The target is AP-4-A phosphorylase from Candidatus Cloacimonadota.

Target sequence: MKCIFCYISAEKYLAENQYFFVIQDIHPITKGHSLIISKRHTTDFFSLQPEEMIALLDISKIMRNLLDEELHPEAYNLLMNCGSAAHQSIFHFHLHFIPRYHKDGLSLRAINAKLRSISF

Starting minibinder sequence: DPAGEELARLARRFLRRQFRDDPAKARALKAAVERAAASGPVRELQLVMRRGPRTTILRLGVPGYVARPSEPAEVEIELR

Folding the sequences together gives this model.
């Protein structure tokens, strides 16, 4: 099966750097729910190299600053599923970047259930 | 250009937050943002942010518009 994250068109990128790109999740759990995706086809957080870790932090801070000014969330969930027992369905690194809003009514359990039902 | 003005406003707010500990730098970038947004009908404004050899491109577009011009407006920003 072809990896869908290897074939994401650059026209969809909200941001990018040398090692990562960001797209809007097509089934957002909250307004602004984005995916930070590695450009290299690699499995999960534990397969990232040190220079990739720096790039991930860089782009995450930029996305937080953008979404803070655009959408004014109260907080963020950053979630990764690493391994099939943790319900990883696409074995290409992606980080769910989920803005949270005052009284948005979502428990972490509900977020995890939605990620399992709509991730690809 | 109303679309370009909206993009410029978002970019200026982002830069003020990004450089909240260096407001003089945010002010210096204001004119560059305004020039880039005023160049005609602008559907996309790219902020090209450099920290040494590392570059992050942030792409600000009109909400709901998926097509991107081949020549987007750009602002280059030194983070250090």
């Amino acid at each position: 099966m072809k990896c869908i994250f290897c074939y994401i068109s650059a026209e969809k990128y909200l941001a990018e750097n040398q090692y990562f790109f960001v797209i809007q999740d097509i089934h957002p759990i909250t307004k602004g729910h984005s995916l930070i995706i590695s450009k290299r086809h690699t499995t999960d957080f534990f397969s990232l190299q040190p220079e990739e870790m720096i790039a991930l932090l860089d782009i995450s801070k930029i996305m937080r600053n953008l979404l803070d000014e655009e959408l004014h969330p109260e907080a963020y969930n950053l979630l990764m599923n690493c391994g099939s027992a943790a319900h990883q369905s696409i074995f290409h690194f992606h980080l769910h970047f989920i803005p949270r809003y005052h009284k948005d009514g979502l428990s972490l359990r509900a977020i995890n259930a939605k990620l399992r039902s709509i991730s690809f | 250009d109303p679309a370009g003005e909206e993009l410029a406003r978002l970019a200026r707010r982002f830069l003020r937050r990004q450089f909240r500990d260096d407001p003089a730098k945010a002010r210096a970038l204001k004119a560059a943002v305004e020039r880039a947004a005023a160049s005609g009908p602008v559907r996309e404004l790219q902020l090209v942010m450099r920290r040494g050899p590392r570059t992050t491109i942030l792409r600000l577009g009109v909400p709901g518009y998926v097509a991107r011009p081949s020549e987007p407006a750009e602002v280059e920003i030194e983070l250090r």

All structures and binding changes described here are computational predictions, not experimental observations.

From what the model says, the binder substitution L58F likely diminishes binding by a large margin. In the starting design, which serves as the first parent, L58 lies on the second strand and rests against target I62 and L66. Phenylalanine is also hydrophobic, but its ring is larger and more rigid, and it may not fit against this target helix. The variant cannot be placed reliably on the target, so crowding remains an inference. L58 is retained.

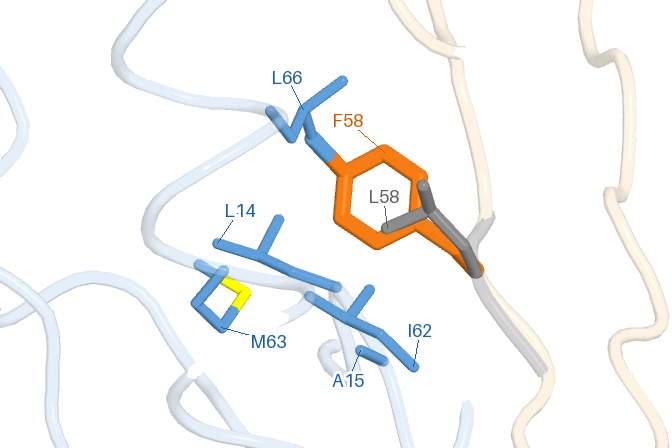
Binder L58F near target L14, A15, I62, M63 and L66, with the old side chain in gray, the new one in orange and target residues in blue. These views use one predicted model apiece and draw its polar contacts as dashes; the text counts only contacts that most of the models share.

Variant R59Q/R68V is predicted to be strongly affinity-lowering. Binder R59, on the second strand, forms a salt bridge with target E16 and hydrogen bonds to the backbones of target A10 and L14, the latter through its own backbone. Binder R68 sits in a loop with no persistent contact. Glutamine lacks the charge to pair with E16, which makes R59Q the likelier cause, but the substitutions are not tested separately and the variant has no dependable bound structure. Neither is kept.

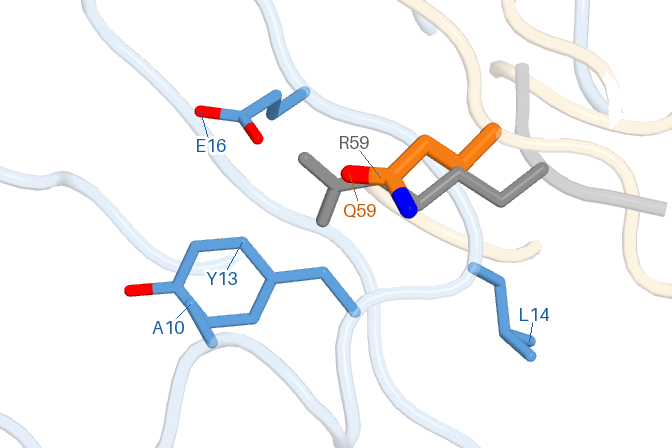
R59Q, with the variant overlaid on the parent's pose, beside target A10, Y13, L14 and E16.

The prediction for T55V is affinity-enhancing. This second-strand position only grazes target E16, N17 and Q18 with either side chain, so the contacts do not explain the gain. Valine replaces the hydroxyl of threonine with a methyl group and is well suited to β-structure, so it may steady the strand that pairs with the target. This variant becomes the parent.

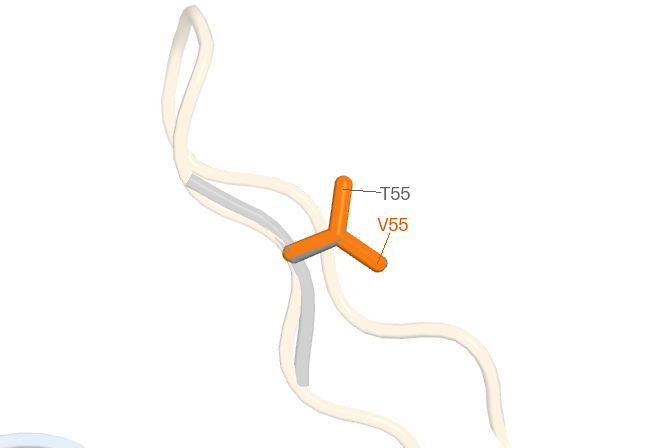
T55V on the binder, with no target residue near enough to be drawn.

Against the target, the R51P variant is expected to perform far worse than the parent. Binder R51, on the first strand, forms a salt bridge with target D58, whereas proline lies against target Q18. The binder shifts: its L10 gains contact with target E69, but its T56 loses its packing against target N17, I59 and I62. Proline has no amide hydrogen and restricts the backbone, so it probably distorts the strand as well as removing the charge. R51 stays.

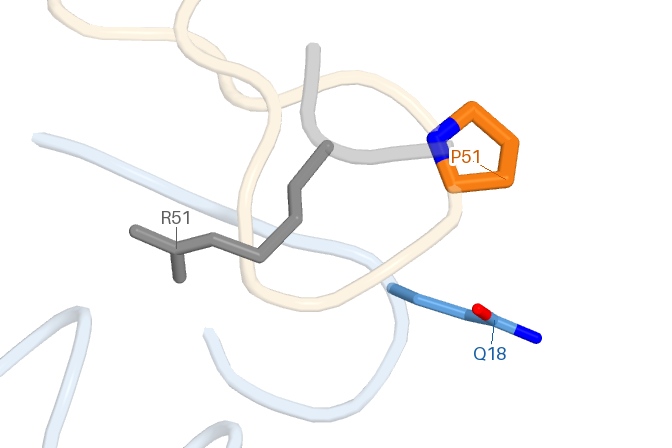
R51P and target Q18, with the parent binder overlaid on the new pose.

For F14H, the predicted call is a large reduction in binding. F14 projects from the binder's first helix onto target I62, N65 and L66. Histidine touches and hydrogen bonds to N65 but gives up both aliphatic partners. Binder R13 gains a salt bridge with target E70, and binder R17 a hydrogen bond to N65, yet these polar contacts apparently cannot replace the lost hydrophobic packing. The parent is unchanged.

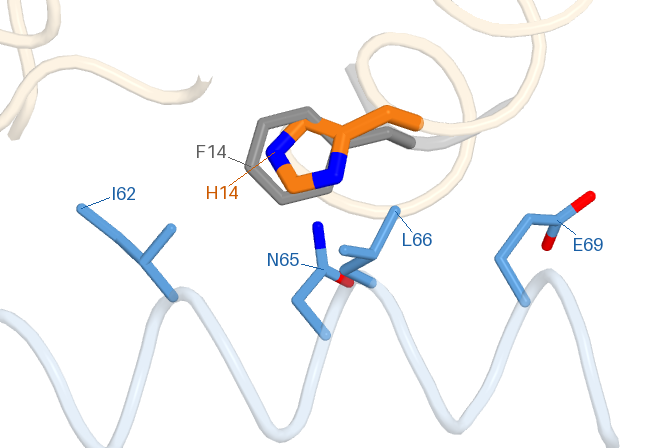
F14H beside target I62, N65, L66 and E69.

According to the model, L10R likely enhances binding. Leucine at this first-helix position lies against target L66 and E70. Arginine trades that packing for a salt bridge with E70, and binder R20 gains a hydrogen bond to target N65. The position faces the boundary between hydrophobic and acidic surface, where a long, positively charged side chain seems the better match. L10R is carried forward with T55V.

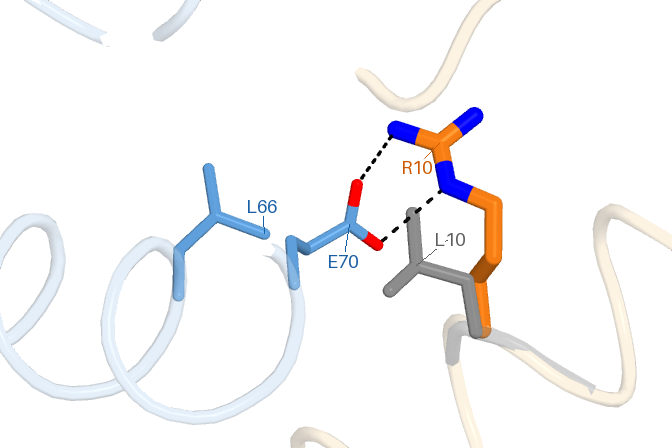
L10R with target L66 and E70.

Variant R13L is predicted to be affinity-preserving. In the current parent, R13 on the first helix makes only glancing contact with target E69, while leucine packs against that residue. The added packing may offset the loss of a positive charge near acidic surface, or neither may matter much. R13 is retained.

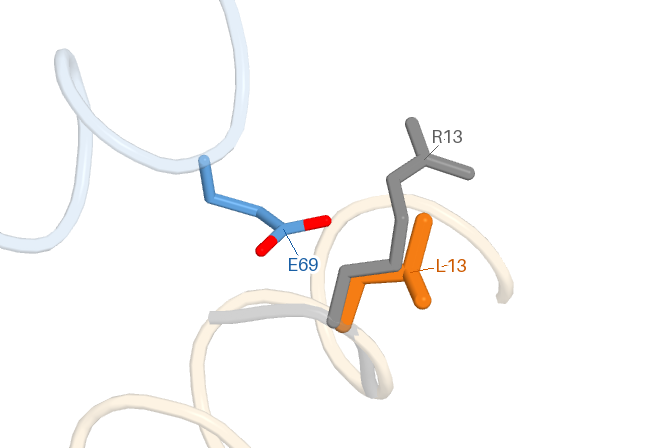
R13L next to target E69.

The computed result for R10S is affinity-reducing. Serine still reaches target E70, but with a hydrogen bond in place of the salt bridge. Binder R13 forms its own salt bridge with E70, without making up the difference. Together with L10R, this suggests that position 10 benefits from the charge and reach of arginine, which stays in the parent.

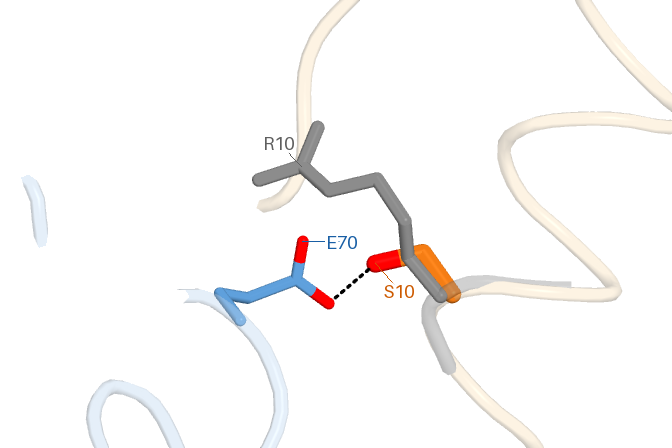
R10S next to target E70.

Against the target, the F14W/V55A variant is modelled as performing worse than the parent. Tryptophan keeps the packing against target I62, N65 and L66 and adds hydrogen bonds to the backbone of I62 and, through its own backbone, to N65. Alanine, like valine, only skims target E16, N17 and Q18. Binder T56 gains a hydrogen bond to target N17, while binder R20 loses its bond to N65. The contacts offer no clear cause: the bulky indole may fit less comfortably, alanine may support the strand less well, or both. Neither substitution is kept.

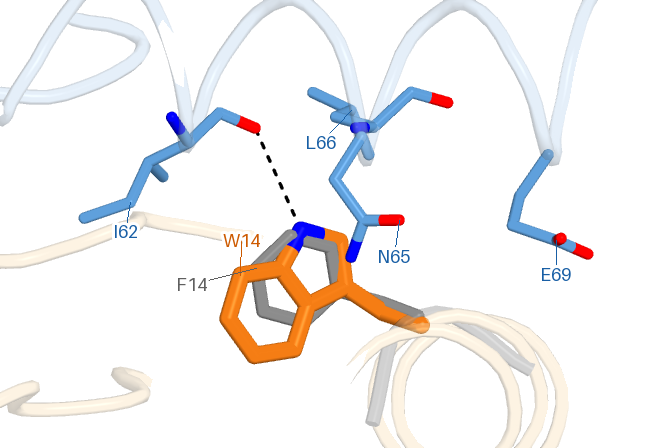
F14W among target I62, N65, L66 and E69.

The predicted call on R12I/P72I is enhanced binding. Position 12 is on the binder's first helix and position 72 on its third strand, and neither has a lasting contact with the target before or after. Elsewhere, binder loop residue V66 comes to rest against target E11, and the hydrogen bond from binder R20 to target N65 is lost. The benefit is presumably indirect, perhaps through a more regular strand or better internal packing, and cannot be assigned to either substitution alone. Both join the parent.

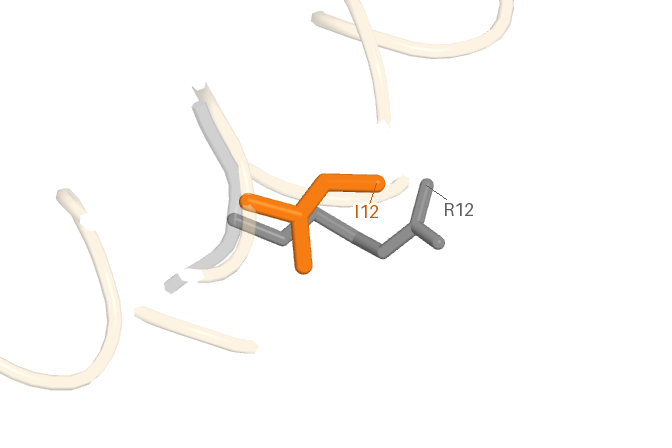
R12I on the binder, too far from the target for any of its residues to be drawn.

From what the model says, R17Y/I57N likely has little effect on binding. Binder R17, on the first helix, lies along target N65 and D68 and forms a salt bridge with D68. Tyrosine makes a hydrogen bond there instead and extends the packing to target E69. On the second strand, position 57 bonds to target E16 backbone to backbone, which asparagine does too. Binder R13 gains a salt bridge with E69, while binder F14 loses contact with target I62. Gains and losses may roughly cancel, and the parent stands.

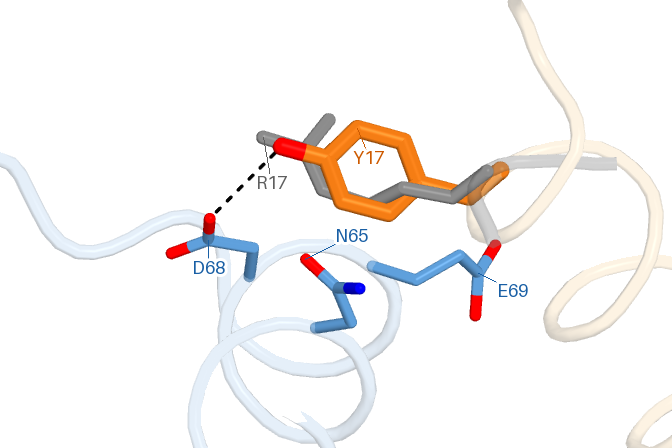
R17Y beside target N65, D68 and E69.

Variant R17S is computed to be affinity-preserving. Serine gives up the salt bridge with target D68 and the packing against target N65 and D68, and only brushes target E69. Binder R59 meanwhile gains contact with target Y13. Tolerance of so short a side chain suggests that the contacts of binder R17 contribute less than their appearance implies. The substitution is not adopted.

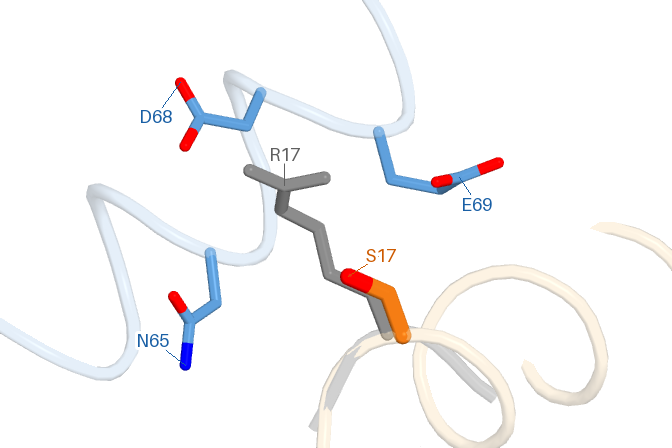
R17S beside target N65, D68 and E69.

The prediction for T56N is affinity-neutral. T56, on the binder's second strand, nestles against target N17, I59 and I62. Asparagine loses I59 but keeps the other two and hydrogen bonds to N17, while binder I57 and R59 gain packing against target E16 and Y13, respectively. A small polar side chain of either shape appears to suit this partly polar site. T56 is retained.

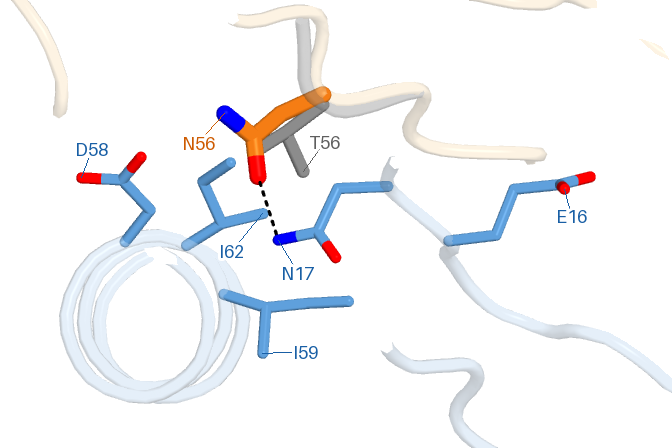
T56N among target E16, N17, D58, I59 and I62.

Against the target, the V42P variant is expected to perform on par with the parent. Position 42 lies in a binder loop, and neither residue engages the target. In contrast to the strand at position 51, this loop seems able to accommodate the restricted backbone of proline. The parent is unchanged.

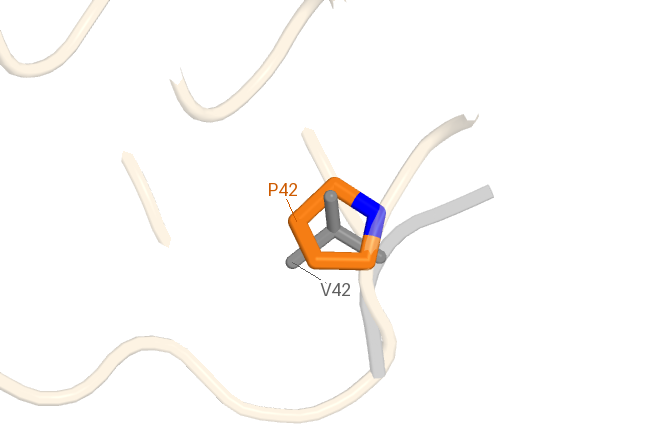
V42P on the binder, with no target residue close enough to show.

For R54H, the predicted call is essentially unchanged binding. Binder R54, on the second strand, lies against target I54 and forms a salt bridge with target D58. The shorter, mostly uncharged histidine scarcely reaches D58. However, binder R51, which has no salt bridge to D58 in the current parent, now forms one, and binder R13 pairs with target E69. These arginines may compensate for the loss. R54 stays.

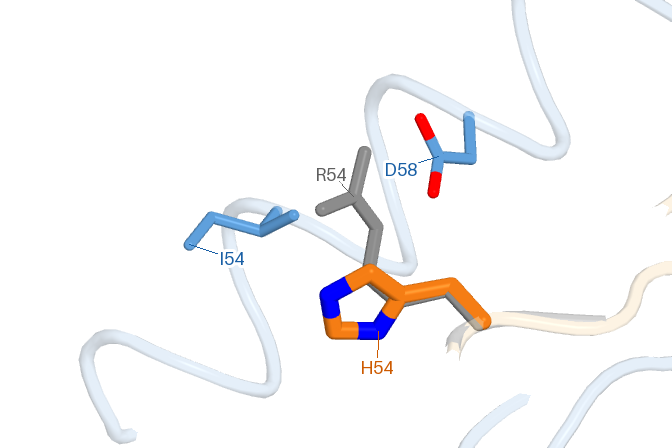
Binder R54H with target I54 and D58.

According to the model, F14Y likely leaves binding about the same. Tyrosine packs against target N65 and L66 but loses target I62. Binder R13 gains a salt bridge with target E69, and binder T56 a hydrogen bond to target N17. Unlike histidine, tyrosine preserves the six-membered ring and the contact with L66, which may explain why it is tolerated. F14 is retained.

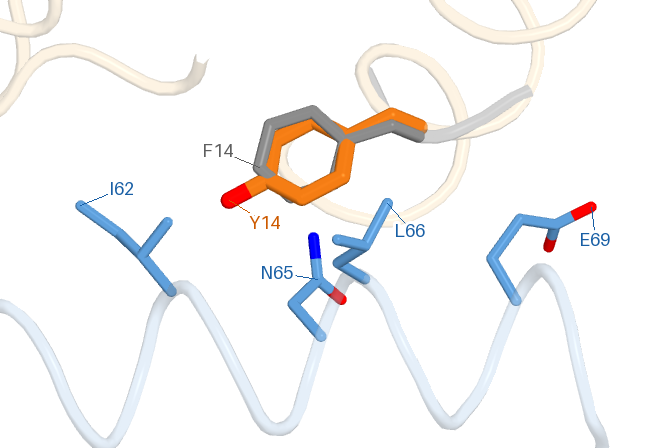
F14Y among target I62, N65, L66 and E69.

Variant I57N, now without R17Y, is predicted to be affinity-preserving. The hydrogen bond to target E16 persists, as expected for an interaction between main-chain atoms. Binder R20 comes close to the like-charged target R64, with no evident net cost. The side chain at position 57 seems to matter less than the placement of its backbone, and the parent stands.

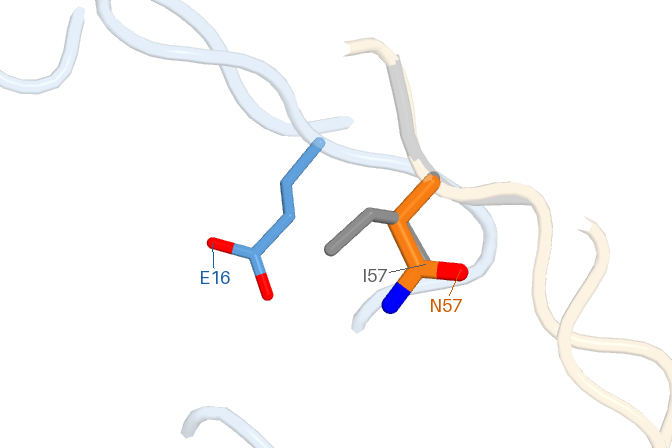
I57N next to target E16.

The best design overall is L10R/R12I/T55V/P72I. It is predicted to bind far better than the starting design, and its interface is modelled with confidence.

Final sequence: DPAGEELARRAIRFLRRQFRDDPAKARALKAAVERAAASGPVRELQLVMRRGPRVTILRLGVPGYVARPSEIAEVEIELR

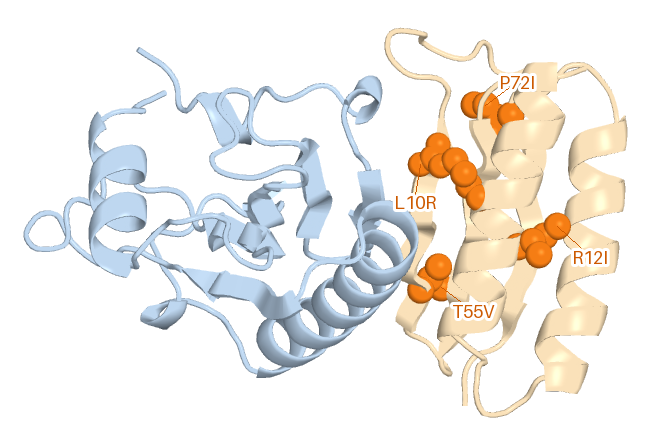
The final complex, with the target in pale blue, the binder in pale orange and the side chains that differ from the start as orange spheres.

The predictions favor a binder that pairs a strand with the target's backbone at L14 and E16 and covers the hydrophobic helix surface at target I62 and L66. Binder positions 57 and 59 supply the pairing, with arginine at 59 also engaging target A10 and E16. Binder F14, M49, T56 and L58 supply the cover. Position 14 is best served by phenylalanine or tyrosine, 58 by leucine, and 56 by a small residue such as threonine or asparagine.

Around this center, the predictions favor positive charge facing the target's acidic residues, most clearly arginine at binder position 10 opposite target E70, and possibly an arginine at 51 or 54 opposite target D58. Binder positions 13, 17 and 42 and the side chain at 57 tolerate the replacements tried. Valine at 55 and the isoleucine pair at 12 and 72 are favored despite little or no target contact. The changes to avoid are phenylalanine at 58, histidine at 14, proline at 51 and serine at 10, along with the combinations R59Q/R68V and F14W/V55A.